# Designing a minibinder against Tae4

The target is Tae4, a type VI secretion system amidase effector protein from Pseudomonadota.

Target sequence: MKPSFFTLKKKHYSSVQIDGDVLYSEVGYNYEALQQQNAGYVNTCATRMSLALIKSGVSFNGRLTIKSGDWKGKKIETGAKLLADQLSRADVFGRPVIWCDSEKFKTDTSNKRGVVFFWKITGYGGGHIDLIEPSTTGAICHSHCYFSCKEIWFWELN

Starting binder: SERVRERIKEFVIERAHYPDTVYFLFLQILEKRGIPKGSPEGERIREEVRRMTREELIRAIREVMS

Modelled complex:
């Protein structure tokens, strides 16, 4: 069952508000130590979304077991594409709507809010998963929007 | 190890414009200069790094991780 946008946002740690070392410490890990194992741990967007989803009662599979706190034993998916794939399952959020044109995405979703996944980001080639909602200056992401990408996946939340 | 450091450097240079890369650079500067996180000096450095352009970030990453 999908949480409301407000419920999810309340539990989502924006990268402009909560630093990655604080995020990982809450779930029982040392951020620098993880990076030494795999440079991909520098990116935190999927961990932030996973934790918000877990705190909102959403069930999915993931690769990193929470080691401490109220959600000990729950699994975080640290890869943005893999987490987007989990959300796409019918028993989680179901199929997203997908755009290949960011200007059309902005027009089509101008009054909508939910989970967004930017895939094949220009210069990087990977993904970013975040919350997105309308604002007085257009669509705004809770951490950061990467509109220069090949695909934008969107799950509308109430 | 130096191999791990080089892999991290390559990873973050490719992603220099990402908020997590900006925070990574900030932490590296603090460690190199021996400045406590949360100190007045640390907060000034954080704001300085936040204002960097992509090119400035790449240059700074290469310098701090050389």
């Amino acid at each position: 069952m999908k949480p409301s946008f407000f419920t999810l946002k309340k539990k989502h740690y924006s990268s402009v508000q909560i630093d990655g070392d604080v995020l990982y410490s809450e779930v029982g890990y040392n951020y620098e130590a993880l990076q030494q194992q795999n440079a991909g741990y520098v990116n935190t967007c999927a961990t932030r979304m996973s934790l918000a989803l877990i705190k909102s009662g959403v069930s999915f599979n993931g690769r990193l077991t929470i080691k401490s706190g109220d959600w000990k034993g729950k699994k975080i998916e640290t890869g943005a594409k893999l987490l987007a794939d989990q959300l796409s399952r019918a028993d989680v959020f179901g199929r997203p709507v997908i755009w290949c044109d960011s200007e059309k995405f902005k027009t089509d979703t101008s009054n909508k809010r939910g989970v967004v996944f930017f895939w094949k980001i220009t210069g990087y080639g990977g993904g970013h998963i975040d919350l997105i909602e309308p604002s007085t200056t257009g669509a705004i992401c809770h951490s950061h929007c990467y509109f220069s990408c090949k695909e934008i996946w969107f799950w509308e939340l109430n | 190890s130096e191999r791990v450091r080089e892999r991290i450097k390559e990873f973050v240079i490719e992603r220099a414009h990402y908020p997590d890369t900006v925070y990574f650079l900030f932490l590296q500067i603090l460690e190199k200069r021996g400045i406590p996180k949360g100190s007045p000096e640390g907060e000034r450095i954080r704001e300085e790094v936040r204002r960097m352009t992509r090119e400035e970030l790449i240059r700074a990453i290469r310098e701090v991780m050389s």

All structures and binding outcomes here are predictions from computer models, not measurements.

## Trial 1: F24L

Q: What happens to predicted affinity when F24L is introduced into the binder?

A: It falls. Binder Phe24, in helix 2, rests against target Gln35 and Val42. With leucine, the model cannot place the binder reliably. The smaller side chain may fill this space less well, but that is only an inference. The starting design remains the current lead.

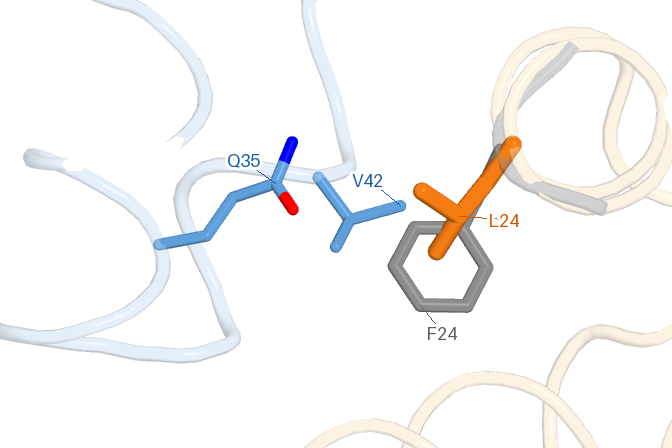
F24L near target Gln35 and Val42, with the old side chain in gray, the new one in orange and target residues in blue. Dashes in these pictures mark polar contacts in a single prediction; the text counts only contacts that most of the models share.

## Trial 2: H17I

Q: Is there any predicted binding penalty from H17I?

A: None; it is a large bonus. His17, in the loop between binder helices 1 and 2, only grazes target Tyr146. Ile17 nestles against target Asn43, Cys45, His128 and Tyr146, and its backbone hydrogen-bonds to Asn43. Binder Arg15 and Tyr18 gain backbone hydrogen bonds to Asn43 and Tyr146, respectively, while Tyr18 trades target Tyr124 for His144.

A branched, nonpolar side chain probably fits this pocket better and seats the nearby backbone. H17I is carried forward in the current lead.

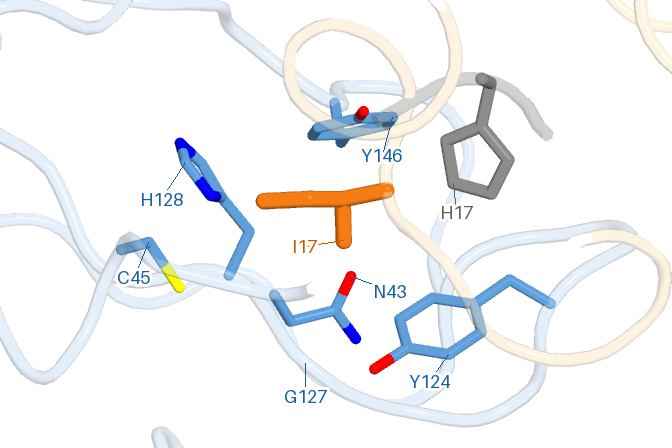
H17I among target Asn43, Cys45, Tyr124, His128 and Tyr146, with the old binder overlaid on the new pose.

## Trial 3: A16S

Q: Does A16S raise predicted binding?

A: It doesn't; it lowers it sharply. Ala16, in the same binder loop, lightly touches target Val42, Asn43 and Tyr124, whereas Ser16 makes no consistent contact. The binder shifts: its Tyr23 and Phe24 find new contacts, but its Val4 and Ile8 leave target Gln36, and Ile8 also leaves Gln35. The added hydroxyl may disturb a snugly fitted loop.

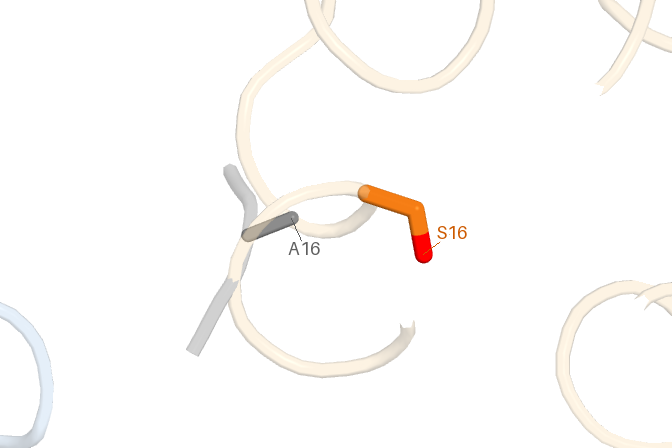
A16S, with the old binder overlaid on the new pose and no target residue near enough to draw.

## Trial 4: F11L

Q: Say we put F11L into the binder. Does the model show a gain, a loss or no real change?

A: A large loss. Phe11, in binder helix 1, covers target Ala39, Gly40, Val42 and Asn43; leucine reaches only Ala39. The binder moves, losing its Ile8 contact with target Gln36, its Val12 contact with Val42 and its Arg15 bond to Asn43. Small residues such as alanine and glycine leave an open surface, which a flat ring probably covers better.

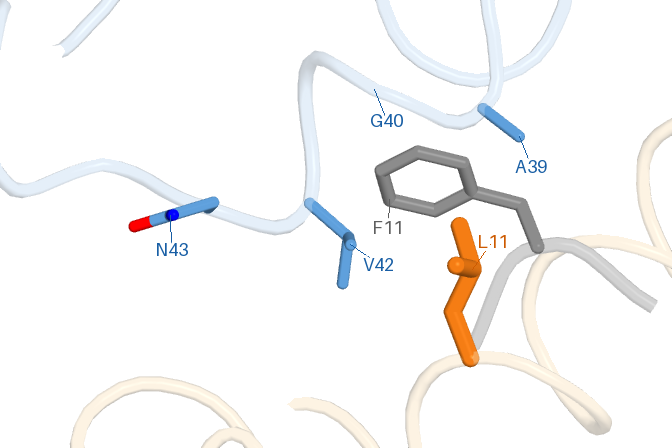
F11L beside target Ala39, Gly40, Val42 and Asn43.

## Trial 5: D20N

Q: Suppose we can only afford variants predicted to improve binding. Does D20N qualify?

A: It doesn't; predicted binding drops steeply. Asp20, in binder helix 2, sits against target Val42, Asn43 and Thr44 and hydrogen-bonds to both the backbone and side chain of Thr44. With asparagine, no dependable pose emerges. Asparagine is similar in size but lacks the charge and replaces an accepting oxygen with a donor group, so the site may need the carboxylate.

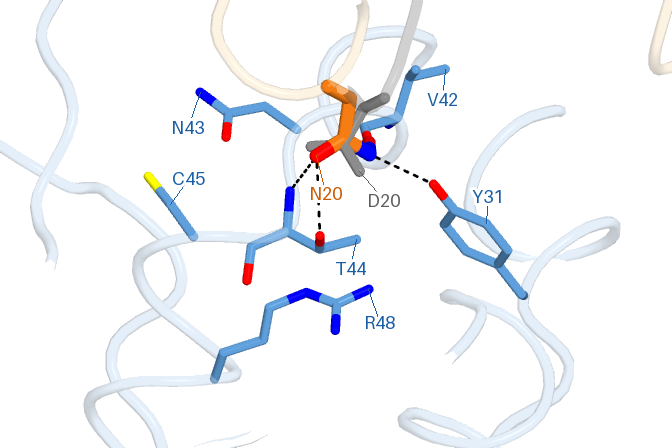
D20N with target Val42, Asn43, Thr44 and their neighbors.

## Trial 6: E14W

Q: Is predicted binding preserved in the E14W variant?

A: Yes, essentially preserved. Glu14, in binder helix 1, just brushes target Gly123 and Tyr124, while Trp14 lies against Val42 in a shifted pose. The backbones of binder Ala16 and Ile17 gain hydrogen bonds to target Tyr146, but binder Val4 and Ile8 lose their hold around target Gln36. The gains and losses seem to cancel, and the current lead keeps Glu14.

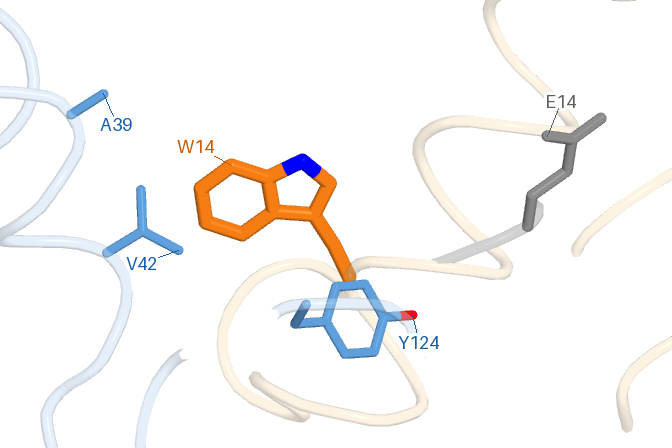
E14W near target Ala39, Val42 and Tyr124, with the old binder overlaid on the new pose.

## Trial 7: R15N

Q: What happens to modeled affinity when the binder takes on R15N?

A: It falls a long way. Arg15, at the end of binder helix 1, hydrogen-bonds to target Asn43 through its backbone. Asn15 loses that bond and only skims Asn43 and Tyr124, although binder Phe24 gains contact with target Val42. Asparagine has the same backbone groups, so the likely problem is how the backbone is positioned in this design.

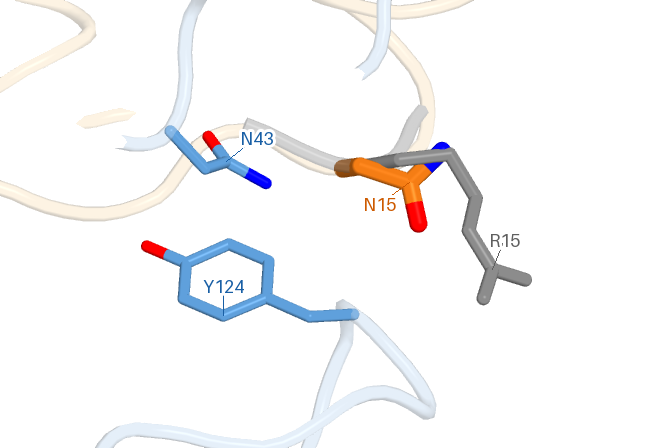
R15N beside target Asn43 and Tyr124.

## Trial 8: P19N

Q: Does P19N carry a predicted binding penalty?

A: Yes, a heavy one. Pro19, early in binder helix 2, rests on target Ser15 and His144. Asn19 instead hydrogen-bonds to target Ser15 and the backbone of Ser143, and its own backbone bonds to Tyr146. Meanwhile binder Tyr18 loses target His144, and binder Ile8 loses Gln36. The new bonds apparently do not repay the lost packing, particularly around His144.

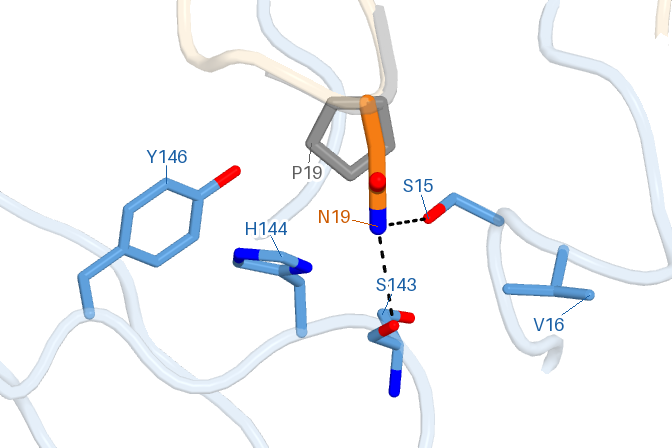
P19N among target Ser15, Ser143, His144 and Tyr146.

## Trial 9: L27R

Q: Is L27R expected to raise binding?

A: It is, and greatly. Leu27, in binder helix 2, makes only glancing contact with target Glu32. Arg27 forms a salt bridge with target Asp21. A long, positive side chain plausibly suits this acidic patch far better than a nonpolar one. L27R joins H17I in the current lead.

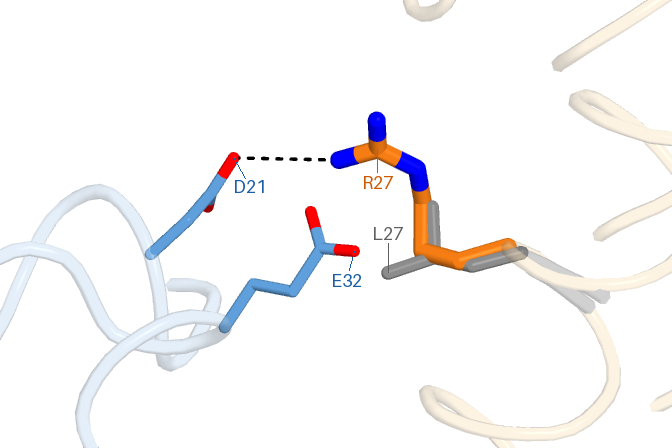
L27R near target Asp21 and Glu32.

## Trial 10: D20E

Q: Say we engineer D20E into the binder. Is the prediction a gain, a loss or no real change?

A: A large loss. Binder Glu20 keeps both of aspartate's hydrogen bonds to target Thr44, but no longer lies against Asn43. Binder Arg15 and Ile17 also lose their backbone bonds to Asn43, and new contacts from binder Tyr23 do not compensate. The extra methylene probably pushes the loop out of register, so keeping the charge is not enough.

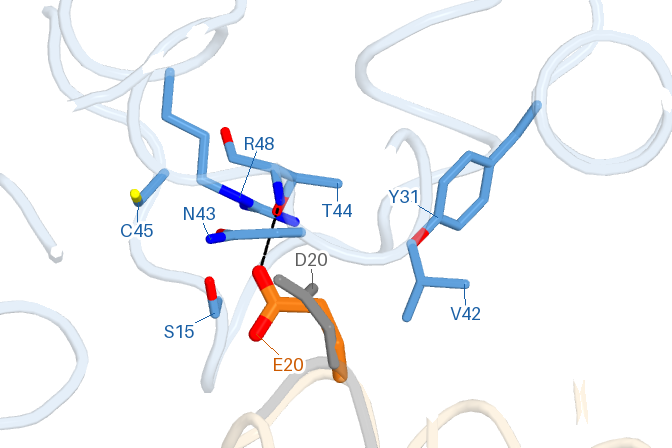
D20E with target Val42, Asn43, Thr44 and surrounding residues.

## Trial 11: F24W

Q: If only predicted improvements are worth making, does F24W qualify?

A: It doesn't; modeled binding goes far down. In the current lead, binder Phe24 has only slight contact with target Gln35. Trp24 reaches target Val42, and a few contacts appear elsewhere, but binder Arg15 and Ile17 lose their bonds to target Asn43. Since leucine also does worse, phenylalanine may be the size that lets the rest of the binder settle.

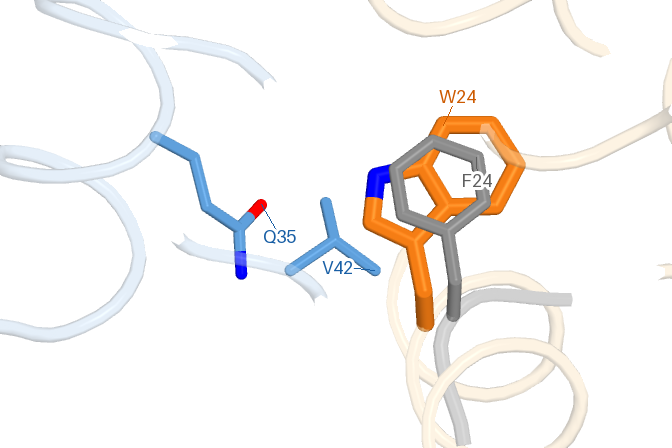
F24W beside target Gln35 and Val42.

## Trial 12: D20A

Q: Does the D20A variant preserve predicted binding?

A: No, it is greatly reduced. Binder Ala20 touches only target Val42, giving up aspartate's contact with Asn43 and both bonds to Thr44. Binder Phe11 also loses Asn43. A methyl group cannot accept hydrogen bonds, which likely accounts for much of the loss.

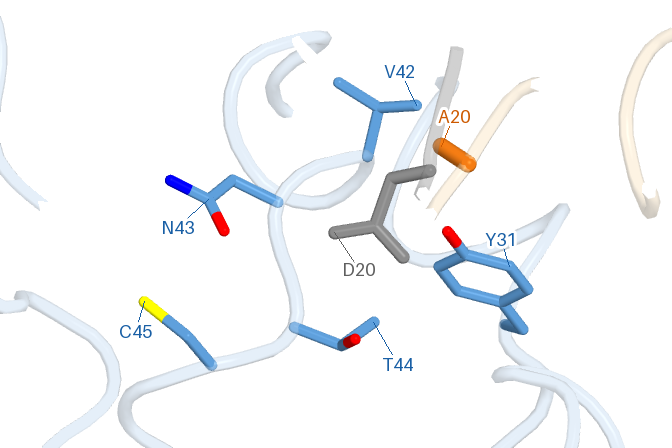
D20A near target Val42, Asn43 and Thr44.

## Trial 13: P19D

Q: What happens to computed affinity when P19D is introduced?

A: It rises. Binder Asp19 keeps proline's packing against target Ser15 and His144, and adds a hydrogen bond to His144 and a backbone bond to Tyr146. Binder Tyr18 also gains packing on Tyr146.

Asparagine makes the Tyr146 bond too, so that bond alone is unlikely to explain the gain. More probably, aspartate succeeds by engaging His144 without sacrificing packing, though asparagine was tried before L27R was present. P19D is added to the current lead.

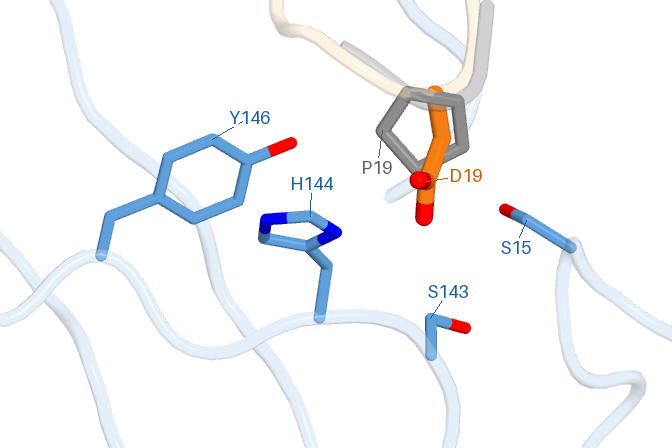
P19D among target Ser15, Ser143, His144 and Tyr146.

## Trial 14: Y23R

Q: Is any binding penalty predicted for Y23R?

A: Yes, a severe one. Tyr23, in binder helix 2, lies against target Asp19 and Tyr31 and hydrogen-bonds to target Asp21. With arginine, the model finds no convincing placement. Nearby acids evidently do not guarantee a home for positive charge; this spot may need tyrosine's rigid ring and hydroxyl.

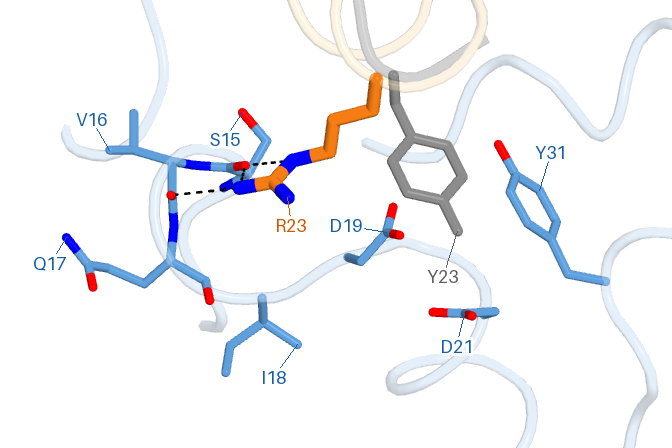
Y23R near target Asp19, Asp21, Tyr31 and their neighbors.

## Trial 15: D20W

Q: Does D20W raise modeled binding?

A: It doesn't; it lowers it drastically. No trustworthy pose is found, so there are no new contacts to read. Tryptophan is probably too bulky for the place of binder Asp20, and it cannot reproduce the carboxylate's bonds to target Thr44.

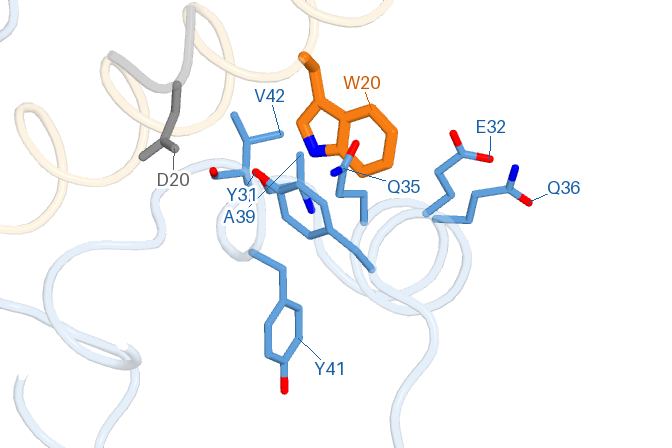
D20W near target Tyr31, Gln35, Tyr41 and Val42, with the variant overlaid on the earlier design's pose.

## Trial 16: R15N

Q: Say we put R15N into the current lead, which now includes L27R and P19D. Is a gain, a loss or no real change expected?

A: No real change. This time binder Asn15 keeps the backbone bond to target Asn43, and binder Lys37 gains packing on target Asp19. The two intervening mutations may steady the pose, though neither can be singled out. Both R15N results suggest that the backbone bond matters more than arginine's side chain. The current lead keeps Arg15.

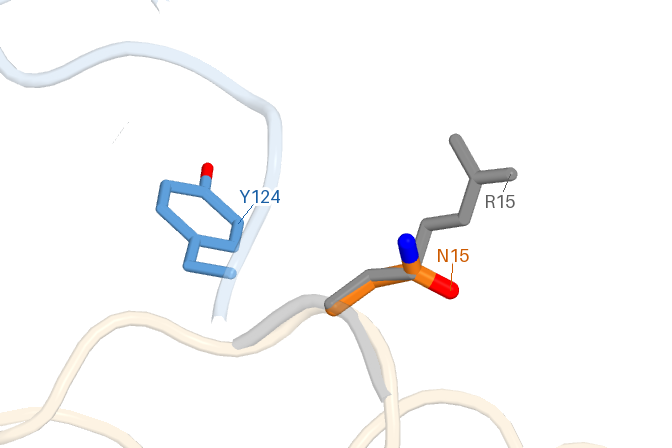
R15N beside target Tyr124.

## Trial 17: Y18S

Q: On a budget that covers only predicted gains, does Y18S qualify?

A: It doesn't; expected binding falls sharply. Tyr18, at the start of binder helix 2, presses against target His144 and Tyr146 and bonds to Tyr146 through its backbone. Ser18 hardly reaches Tyr146. Binder Asp19 gains a bond to target Ser15, but binder Arg15 and Ile17 lose theirs to Asn43. The ring probably both supplies aromatic contact and braces the adjoining loop.

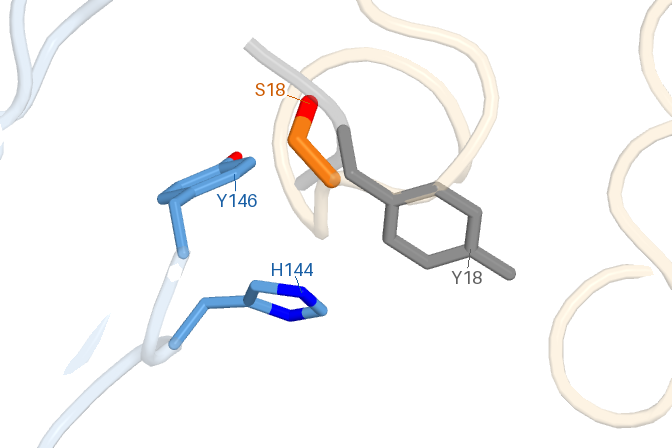
Y18S beside target His144 and Tyr146.

## The final design

The best design carries H17I, L27R and P19D. It has a confidently modeled interface and is predicted to bind far better than the starting design.

Final binder: SERVRERIKEFVIERAIYDDTVYFLFRQILEKRGIPKGSPEGERIREEVRRMTREELIRAIREVMS

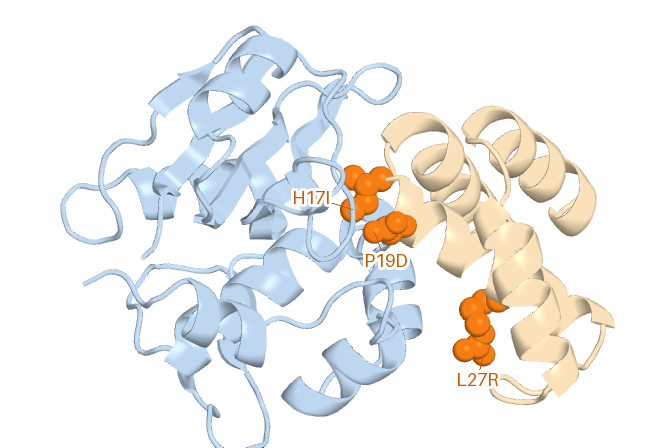
The whole final complex, with the target in pale blue, the binder in pale orange and the side chains that differ from the start as orange spheres.

## What Tae4 wants from a binder

At the center, the predictions favor aspartate at binder position 20, bonded to target Thr44, and a branched nonpolar residue such as isoleucine at 17, tucked against target Asn43, Cys45, His128 and Tyr146. They also favor keeping the backbones of binder positions 15 and 17 bonded to Asn43.

Beside this, they favor tyrosine at binder position 18 and aspartate at 19 to engage target His144 and Tyr146. Phenylalanine is preferred at binder position 11, over target Ala39, Gly40 and Val42, and at 24, near target Gln35.

At the acidic patch, they favor tyrosine at binder position 23 and arginine at 27, both meeting target Asp21. Binder Lys37 and Arg46 add salt bridges to this patch, though neither is varied here.

The predictions argue against changing the length or charge of binder Asp20, shrinking the rings at 11, 18 or 24, or enlarging the one at 24. They also disfavor serine at 16, asparagine at 19 and arginine at 23. Binder position 14 tolerates tryptophan, and 15 tolerates asparagine only in the later design. Overall, they favor new contacts that leave the existing ones in place.